Tuning a minibinder against a bacterial Ig-like domain

The target is an Ig-like domain-containing protein from Gammaproteobacteria, possibly just one domain of it: SQTAGVSAVTASINSSSQSRNVTFIADVRTAQIADLVVIKDGSEADGSTANTLRARVTDANGNTLAGQTVSVLAGNGATTAPTVTTQPDGTVEISVTSQTAGVSAVTASINSW

The starting design was a 71-residue minibinder: SSEEEEKEEELAALMQAYQKDHMMMMKAKMEEFEASGGEMSLEELHAEIAQEATRLRAMYYERYLAIMARN

Backbone model:
């Protein structure tokens, strides 16, 4: 048969290599807030209609970090949850309400290791 | 109770103390920012919180490592 030689070459090439996987994980020791962006703004100061922000947490090398607890504080009488936890994609939504019209600063910081 | 349970309780208490100090630091910085009447920018507020958060974490993490190292 004319095809035996070709089959042997293909099999030899395929049998000459092996591979294995190793896994690296993100470094929680260097956790940081990589982004804090406003998603919804301009809500009425009625105590119930929220403005929203999104935080994204990474290590120093940009790898996303799920399950990170983030402390949140809002100024000018605005209200937030005091902590939020990042989702599997390393992000978390922050909802802010207020009964005081005007600008409210919102800050987020990592409080876990 | 075992020694492992005592270590676990000690670590939990340490984390609670760290988180309390962290929130108190954030509150103090927010109050300073709001009292500044605009002299402190939002960027400065965030930078100061990041700086103090790094210092607090380093201090508490050192205690965490000491507890973890005990047999």
């Amino acid at each position: 048969s004319q095809t035996a030689g070709v089959s042997a070459v293909t099999a030899s090439i395929n049998s000459s290599s092996q591979s294995r996987n190793v896994t690296f994980i993100a470094d929680v020791r260097t956790a940081q807030i990589a982004d804090l962006v406003v998603i919804k703004d301009g809500s009425e100061a009625d105590g119930s209609t929220a403005n929203t922000l999104r935080a994204r947490v990474t290590d120093a090398n940009g790898n996303t970090l799920a399950g990170q607890t983030v402390s949140v504080l809002a100024g000018n009488g605005a209200t937030t949850a005091p902590t939020v936890t990042t989702q599997p994609d390393g992000t978390v939504e922050i909802s802010v309400t207020s009964q005081t019209a005007g600008v409210s600063a919102v800050t987020a910081s990592i409080n876990s290791w | 109770s075992s020694e492992e349970e005592e270590k676990e309780e000690e670590l939990a208490a340490l984390m609670q103390a760290y988180q309390k100090d962290h929130m108190m630091m954030m509150k103090a910085k927010m109050e300073e920012f709001e009292a500044s009447g605009g002299e402190m920018s939002l960027e400065e507020l965030h930078a100061e919180i990041a700086q103090e958060a790094t210092r607090l974490r380093a201090m508490y993490y050192e205690r965490y490592l000491a507890i973890m190292a005990r047999n």

The binder laid two helices across the target's strands at S71–L73 and T107–I110, a surface of mostly small side chains. At one end of the site were the target's loop residues G75, N76 and A105, and at the other N111, S112, W113 and the V28–A31 loop. Each mutant was made from, and compared with, the best design so far, called the template. All structures and binding outcomes here were computed, and none was measured.

The first mutant was I49V, which the model said likely enhanced binding. In the binder's second helix, I49 had rested against the target's T107, whereas valine only grazed T107 and S109. Less contact was an improvement here, perhaps because a shorter side chain let the helix settle more comfortably over the strand. This mutant became the template.

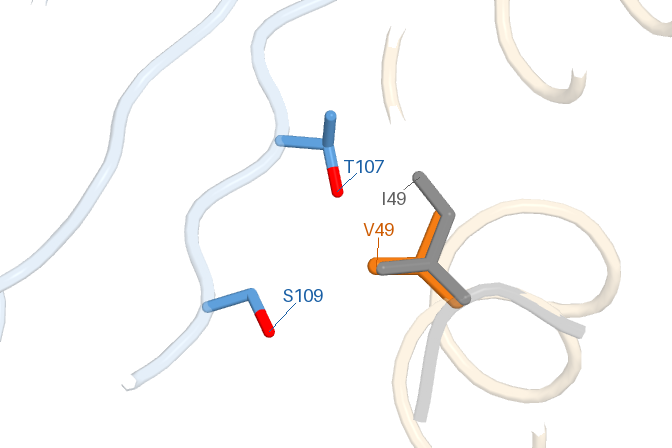
I49V beside the target's T107 and S109, with the old side chain in gray, the new one in orange and target residues in blue. Only one of the repeated predictions is pictured each time, with dashes for its possible hydrogen bonds; the text counts only contacts that most of the models share.

For K27R, expected binding was on par with the template's. Both side chains lay against the target's L73 from the first helix, presumably using the hydrocarbon stretch that lysine and arginine share. The binder's R57 lost a hydrogen bond to the target's V28 backbone at no evident cost. The template kept its lysine.

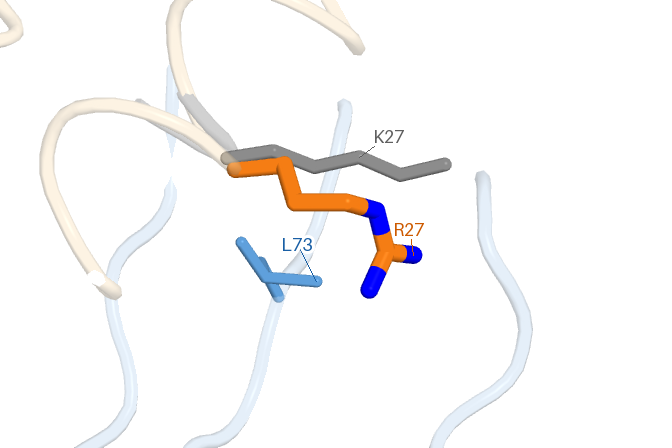
K27R and the target's L73.

E34I/A53L brought a large predicted loss of affinity. E34, in the first helix, had touched the target's G75 and hydrogen-bonded to the N76 backbone, while A53, in the second, had just brushed S109. The mutant could not be placed reliably on the target, so its contacts were unknown. Isoleucine cannot make glutamate's hydrogen bond, and leucine may have crowded the strand, but neither could be blamed alone. The pair was dropped.

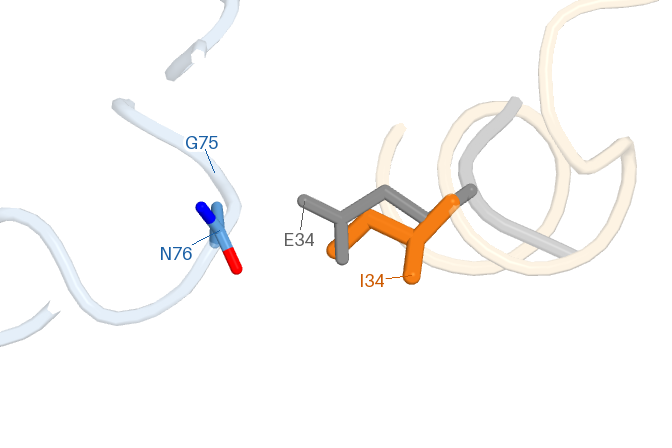
E34I near the target's G75 and N76, with the mutant laid onto the template's pose.

According to the model, V49M likely diminished binding. Methionine restored firmer contact with the target's T107, but the binder's M26, L42 and R57 lost packing against A108, A105 and R29 respectively. Gains near the target's N111 and S112 did not make up the difference. As with isoleucine, a larger side chain may have propped the helix away from the target. Valine stayed.

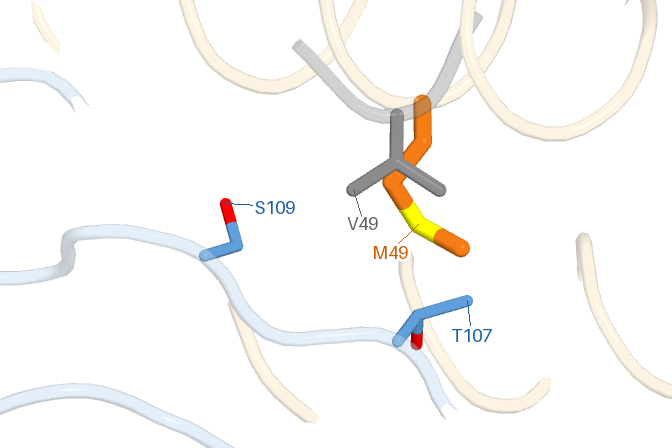
V49M next to the target's T107 and S109.

With H22N, we expected stronger binding than the template's. Asparagine kept this first-helix position's hydrogen bond to the target's S109 while giving up the ring's packing against S109 and N111. Nearby, the binder's Y18 and Q19 gained hydrogen bonds to the backbones of I110 and N111, and M15 reached S112. A smaller polar group may have let the helix approach the end of the strand more closely. H22N joined the template.

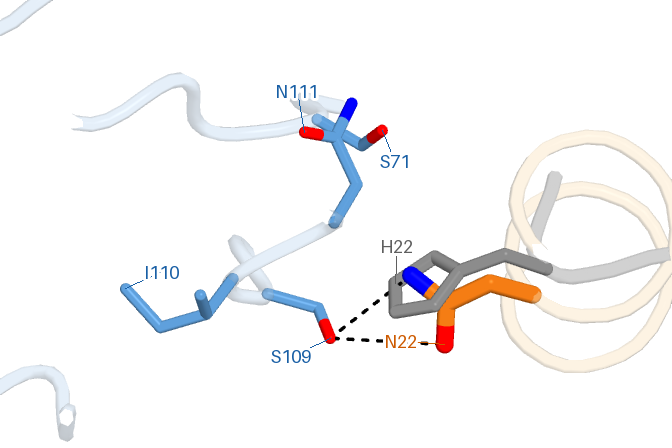
H22N with the target's S71, S109, I110 and N111.

M26F gave a steep drop in predicted affinity. From the first helix, M26 had spanned both target strands, touching S71, V72, L73, T107, A108 and S109. Phenylalanine lost V72 and T107, and the binder's K27 came off L73 as M23 moved onto it. A rigid ring probably could not follow this surface the way flexible methionine did. It was not kept.

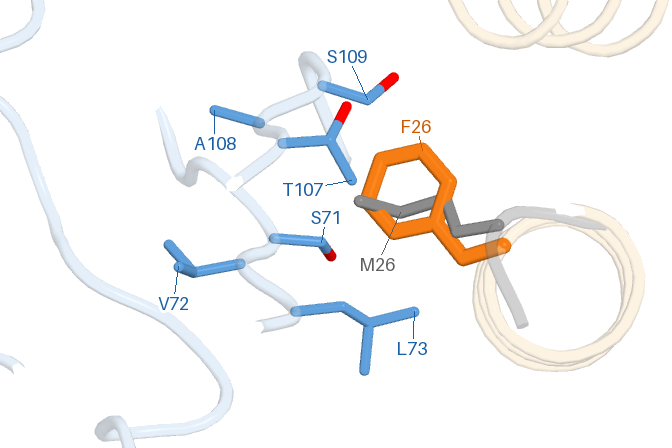
M26F over the target's S71–L73 and T107–S109.

The model suggested that L42Q likely had no effect on binding. Leucine and glutamine both leaned on the target's A105 from the second helix, so this contact seemed not to require a fully hydrophobic side chain. The template was unchanged.

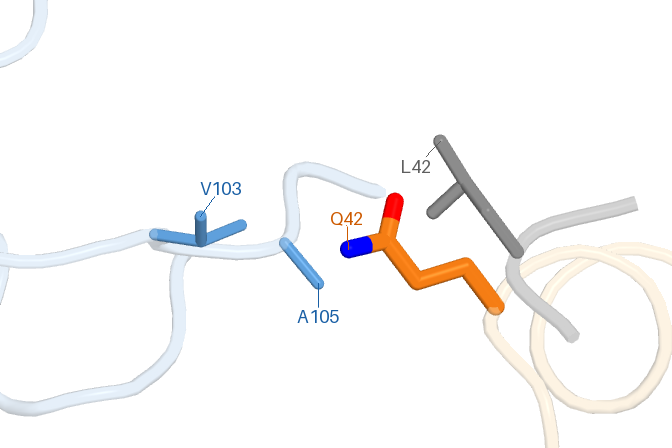
L42Q near the target's V103 and A105.

For M26V/V49N, binding was expected to be weaker than the template's. Valine at 26 reached only the target's L73 and T107, leaving much of methionine's footprint uncovered. Asparagine at 49 pressed on T107, where valine had sat lightly, and the binder's H46 lost its packing there. Either the lost coverage or a polar amide in the interface could have been responsible, and both substitutions were discarded.

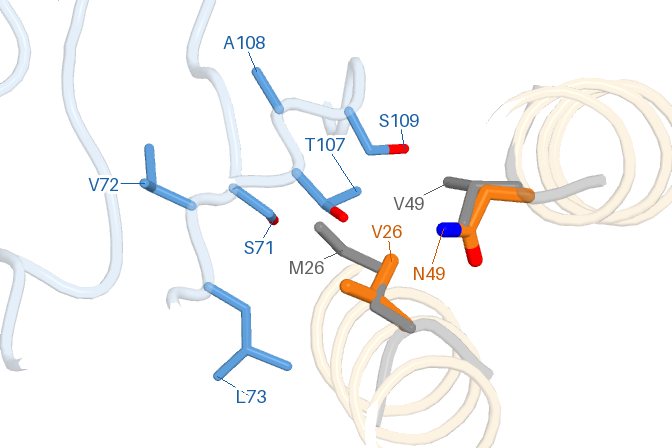
M26V/V49N against the target's S71–L73 and T107–S109.

R57G caused a large loss of predicted affinity. From the second helix, arginine had hydrogen-bonded to the backbones of the target's V28, R29 and S112 and lain against R29 and W113. Glycine only skimmed S112 and W113, and the contacts that M15, Y18 and Q19 had gained with H22N disappeared too. Arginine's reach and its ability to donate to backbone carbonyls likely anchored this whole end of the site, so it stayed.

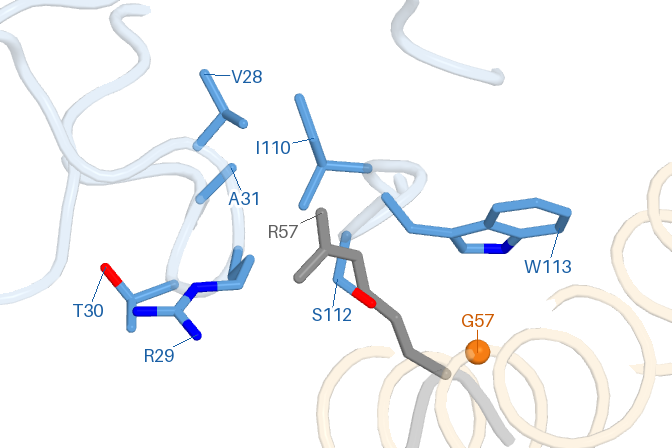
R57G with the target's V28–A31 loop, I110, S112 and W113.

By the model's account, L45I likely weakened binding. The binder's L45 had only fleetingly met the target's A105, and isoleucine made no lasting contact. So small a change hardly explained the result, though isoleucine's branching near the backbone may have suited the second helix less well. Leucine was retained.

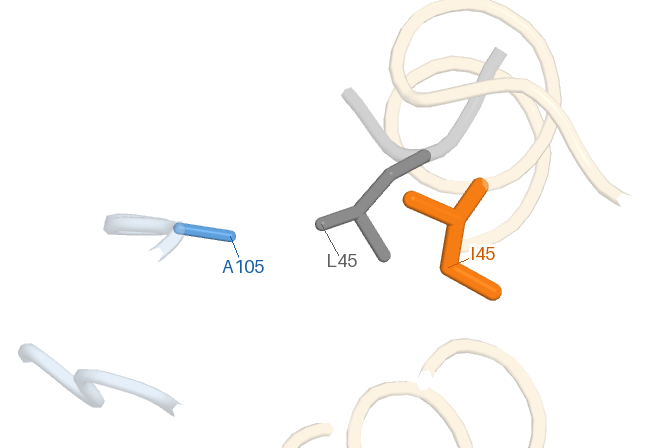
L45I and the target's A105.

We expected K27R/Y64L to bind more weakly than the template. Arginine still lay on the target's L73, and leucine, late in the second helix, still touched W113, which the binder's L14 now also reached. Since K27R alone had been neutral on an earlier template, Y64L was the likelier cause. An aromatic ring may suit tryptophan's broad face better than leucine does. Neither substitution was carried forward.

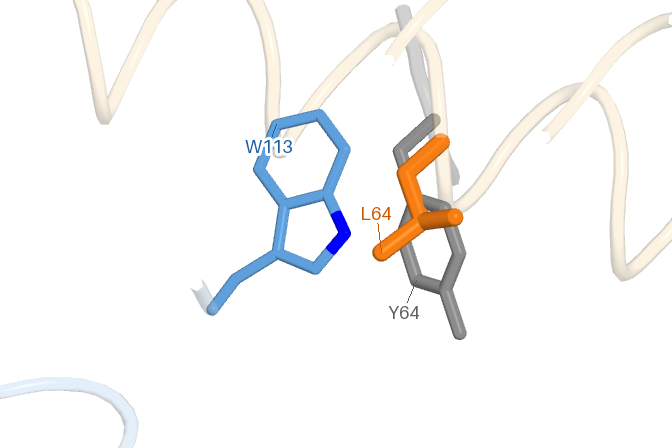
Y64L beside the target's W113.

A53V left predicted affinity about level. Valine turned alanine's glancing contact with the target's S109 into real packing, while the binder's L14 picked up W113 and R57 bonded to the A31 backbone. There was apparently room for valine, but no reward for filling it, and the template stood.

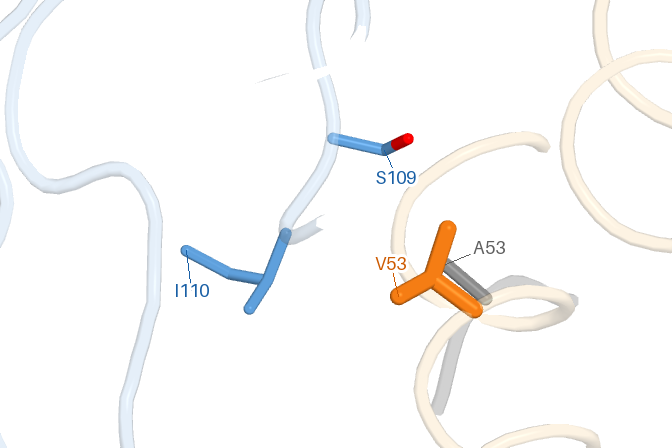
A53V near the target's S109 and I110.

The model indicated that Q19R/A53G likely improved binding. Arginine kept glutamine's packing and backbone hydrogen bond at the target's N111, and its longer reach added a hydrogen bond to T69. Glycine, like alanine, scarcely met S109. The binder's H46 gained a hydrogen bond to T107, and the L14 and R57 contacts seen with A53V reappeared. The link to T69 was a plausible contributor, as was extra clearance at 53, but neither substitution was tested alone. Both entered the template.

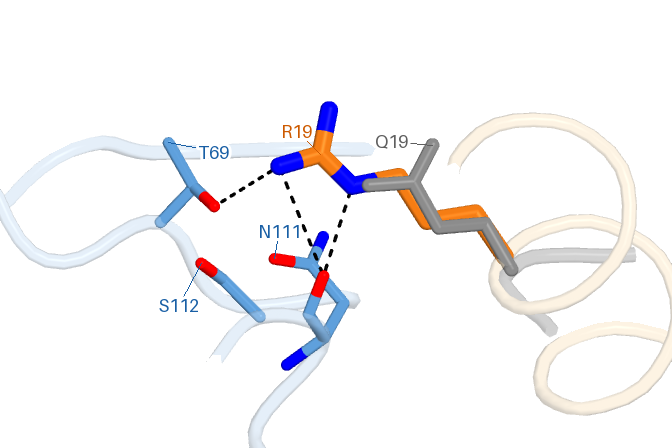
Q19R with the target's T69, N111 and S112.

For K20R/F33Y, expected binding matched the template's. In the first helix, neither lysine nor arginine at 20 held on to the target, and tyrosine at 33 sat on A105 as phenylalanine had. The added hydroxyl found no partner on the target, and a new contact between the binder's R57 and the target's I110 brought no evident benefit. The pair was left out.

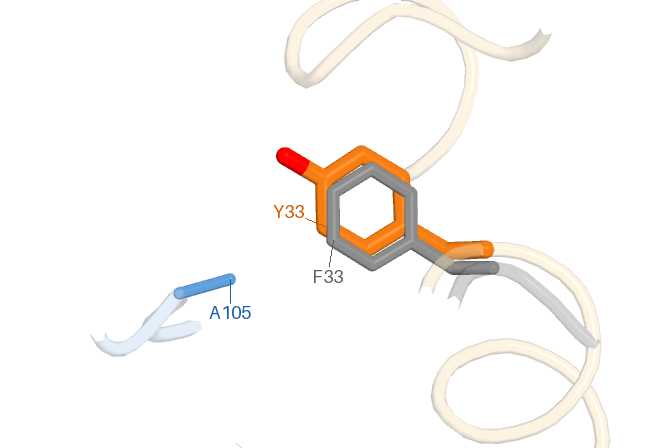
F33Y and the target's A105.

M59K also came out even in predicted affinity. Neither side chain at this second-helix position made steady contact with the target, which probably explained why a new charge was tolerated. The template kept methionine.

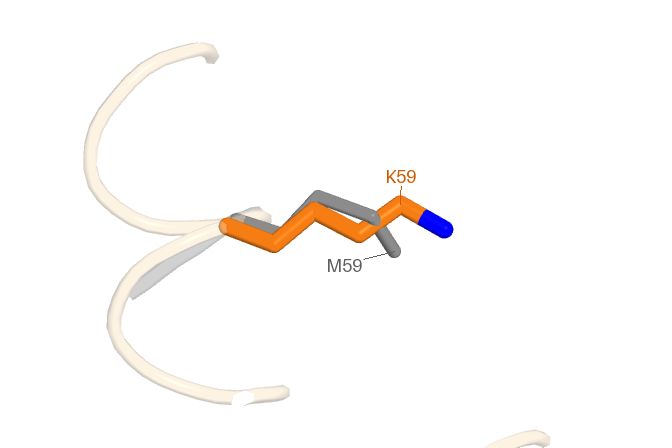
M59K, with no target residue close enough to be drawn.

From what the model said, Y18Q likely reduced binding. Tyrosine, in the first helix, had bonded to the target's I110 backbone and covered N111, S112 and W113. Glutamine formed hydrogen bonds to W113 and the N111 backbone but let go of I110 and S112. The binder's R19 and N22 lost their backbone hydrogen bonds as well, and M15 slipped off S112. Despite some new packing elsewhere, the ring seemed necessary to hold this cluster in position, and tyrosine stayed.

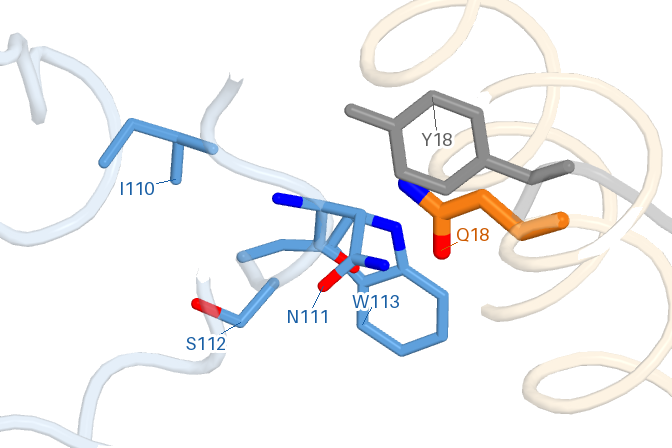
Y18Q alongside the target's I110–W113.

The best design overall was Q19R/H22N/I49V/A53G, with a confidently modelled interface and far better predicted binding than the start: SSEEEEKEEELAALMQAYRKDNMMMMKAKMEEFEASGGEMSLEELHAEVAQEGTRLRAMYYERYLAIMARN

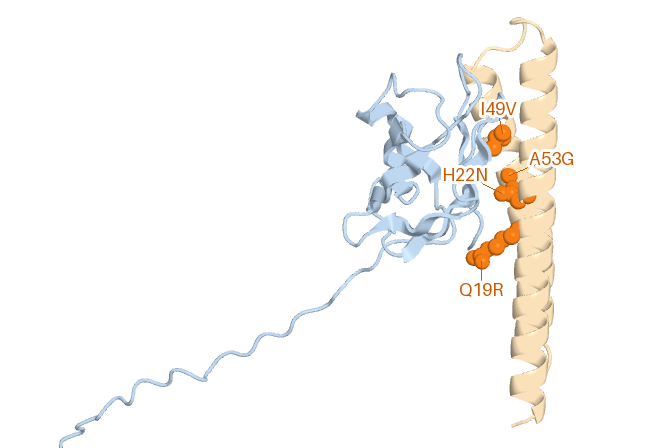
The final complex, with the target in pale blue, the binder in pale orange and side chains that differ from the start as orange spheres.

The predictions favor a binder that lies close along the target's strands and grips the loops beside them. They favor flexible methionine at binder position 26 to span both strands, and arginine at 57 to reach the backbone of the V28–A31 loop. Around the target's W113, they favor tyrosine at 18 and probably at 64. Along S109–N111, small polar asparagine suits position 22, and arginine at 19 can extend to T69, although its benefit was seen only together with glycine at 53.

Facing the target's T107 and S109, the predictions favor compact side chains, with valine at 49 and glycine, alanine or valine at 53. Binder positions 20, 27, 33, 42 and 59 tolerated the substitutions tried. The changes to avoid are phenylalanine at 26, extra bulk at 49, isoleucine at 45, removal of the side chain at 57, loss of the ring at 18, and the pairs E34I/A53L, M26V/V49N and K27R/Y64L.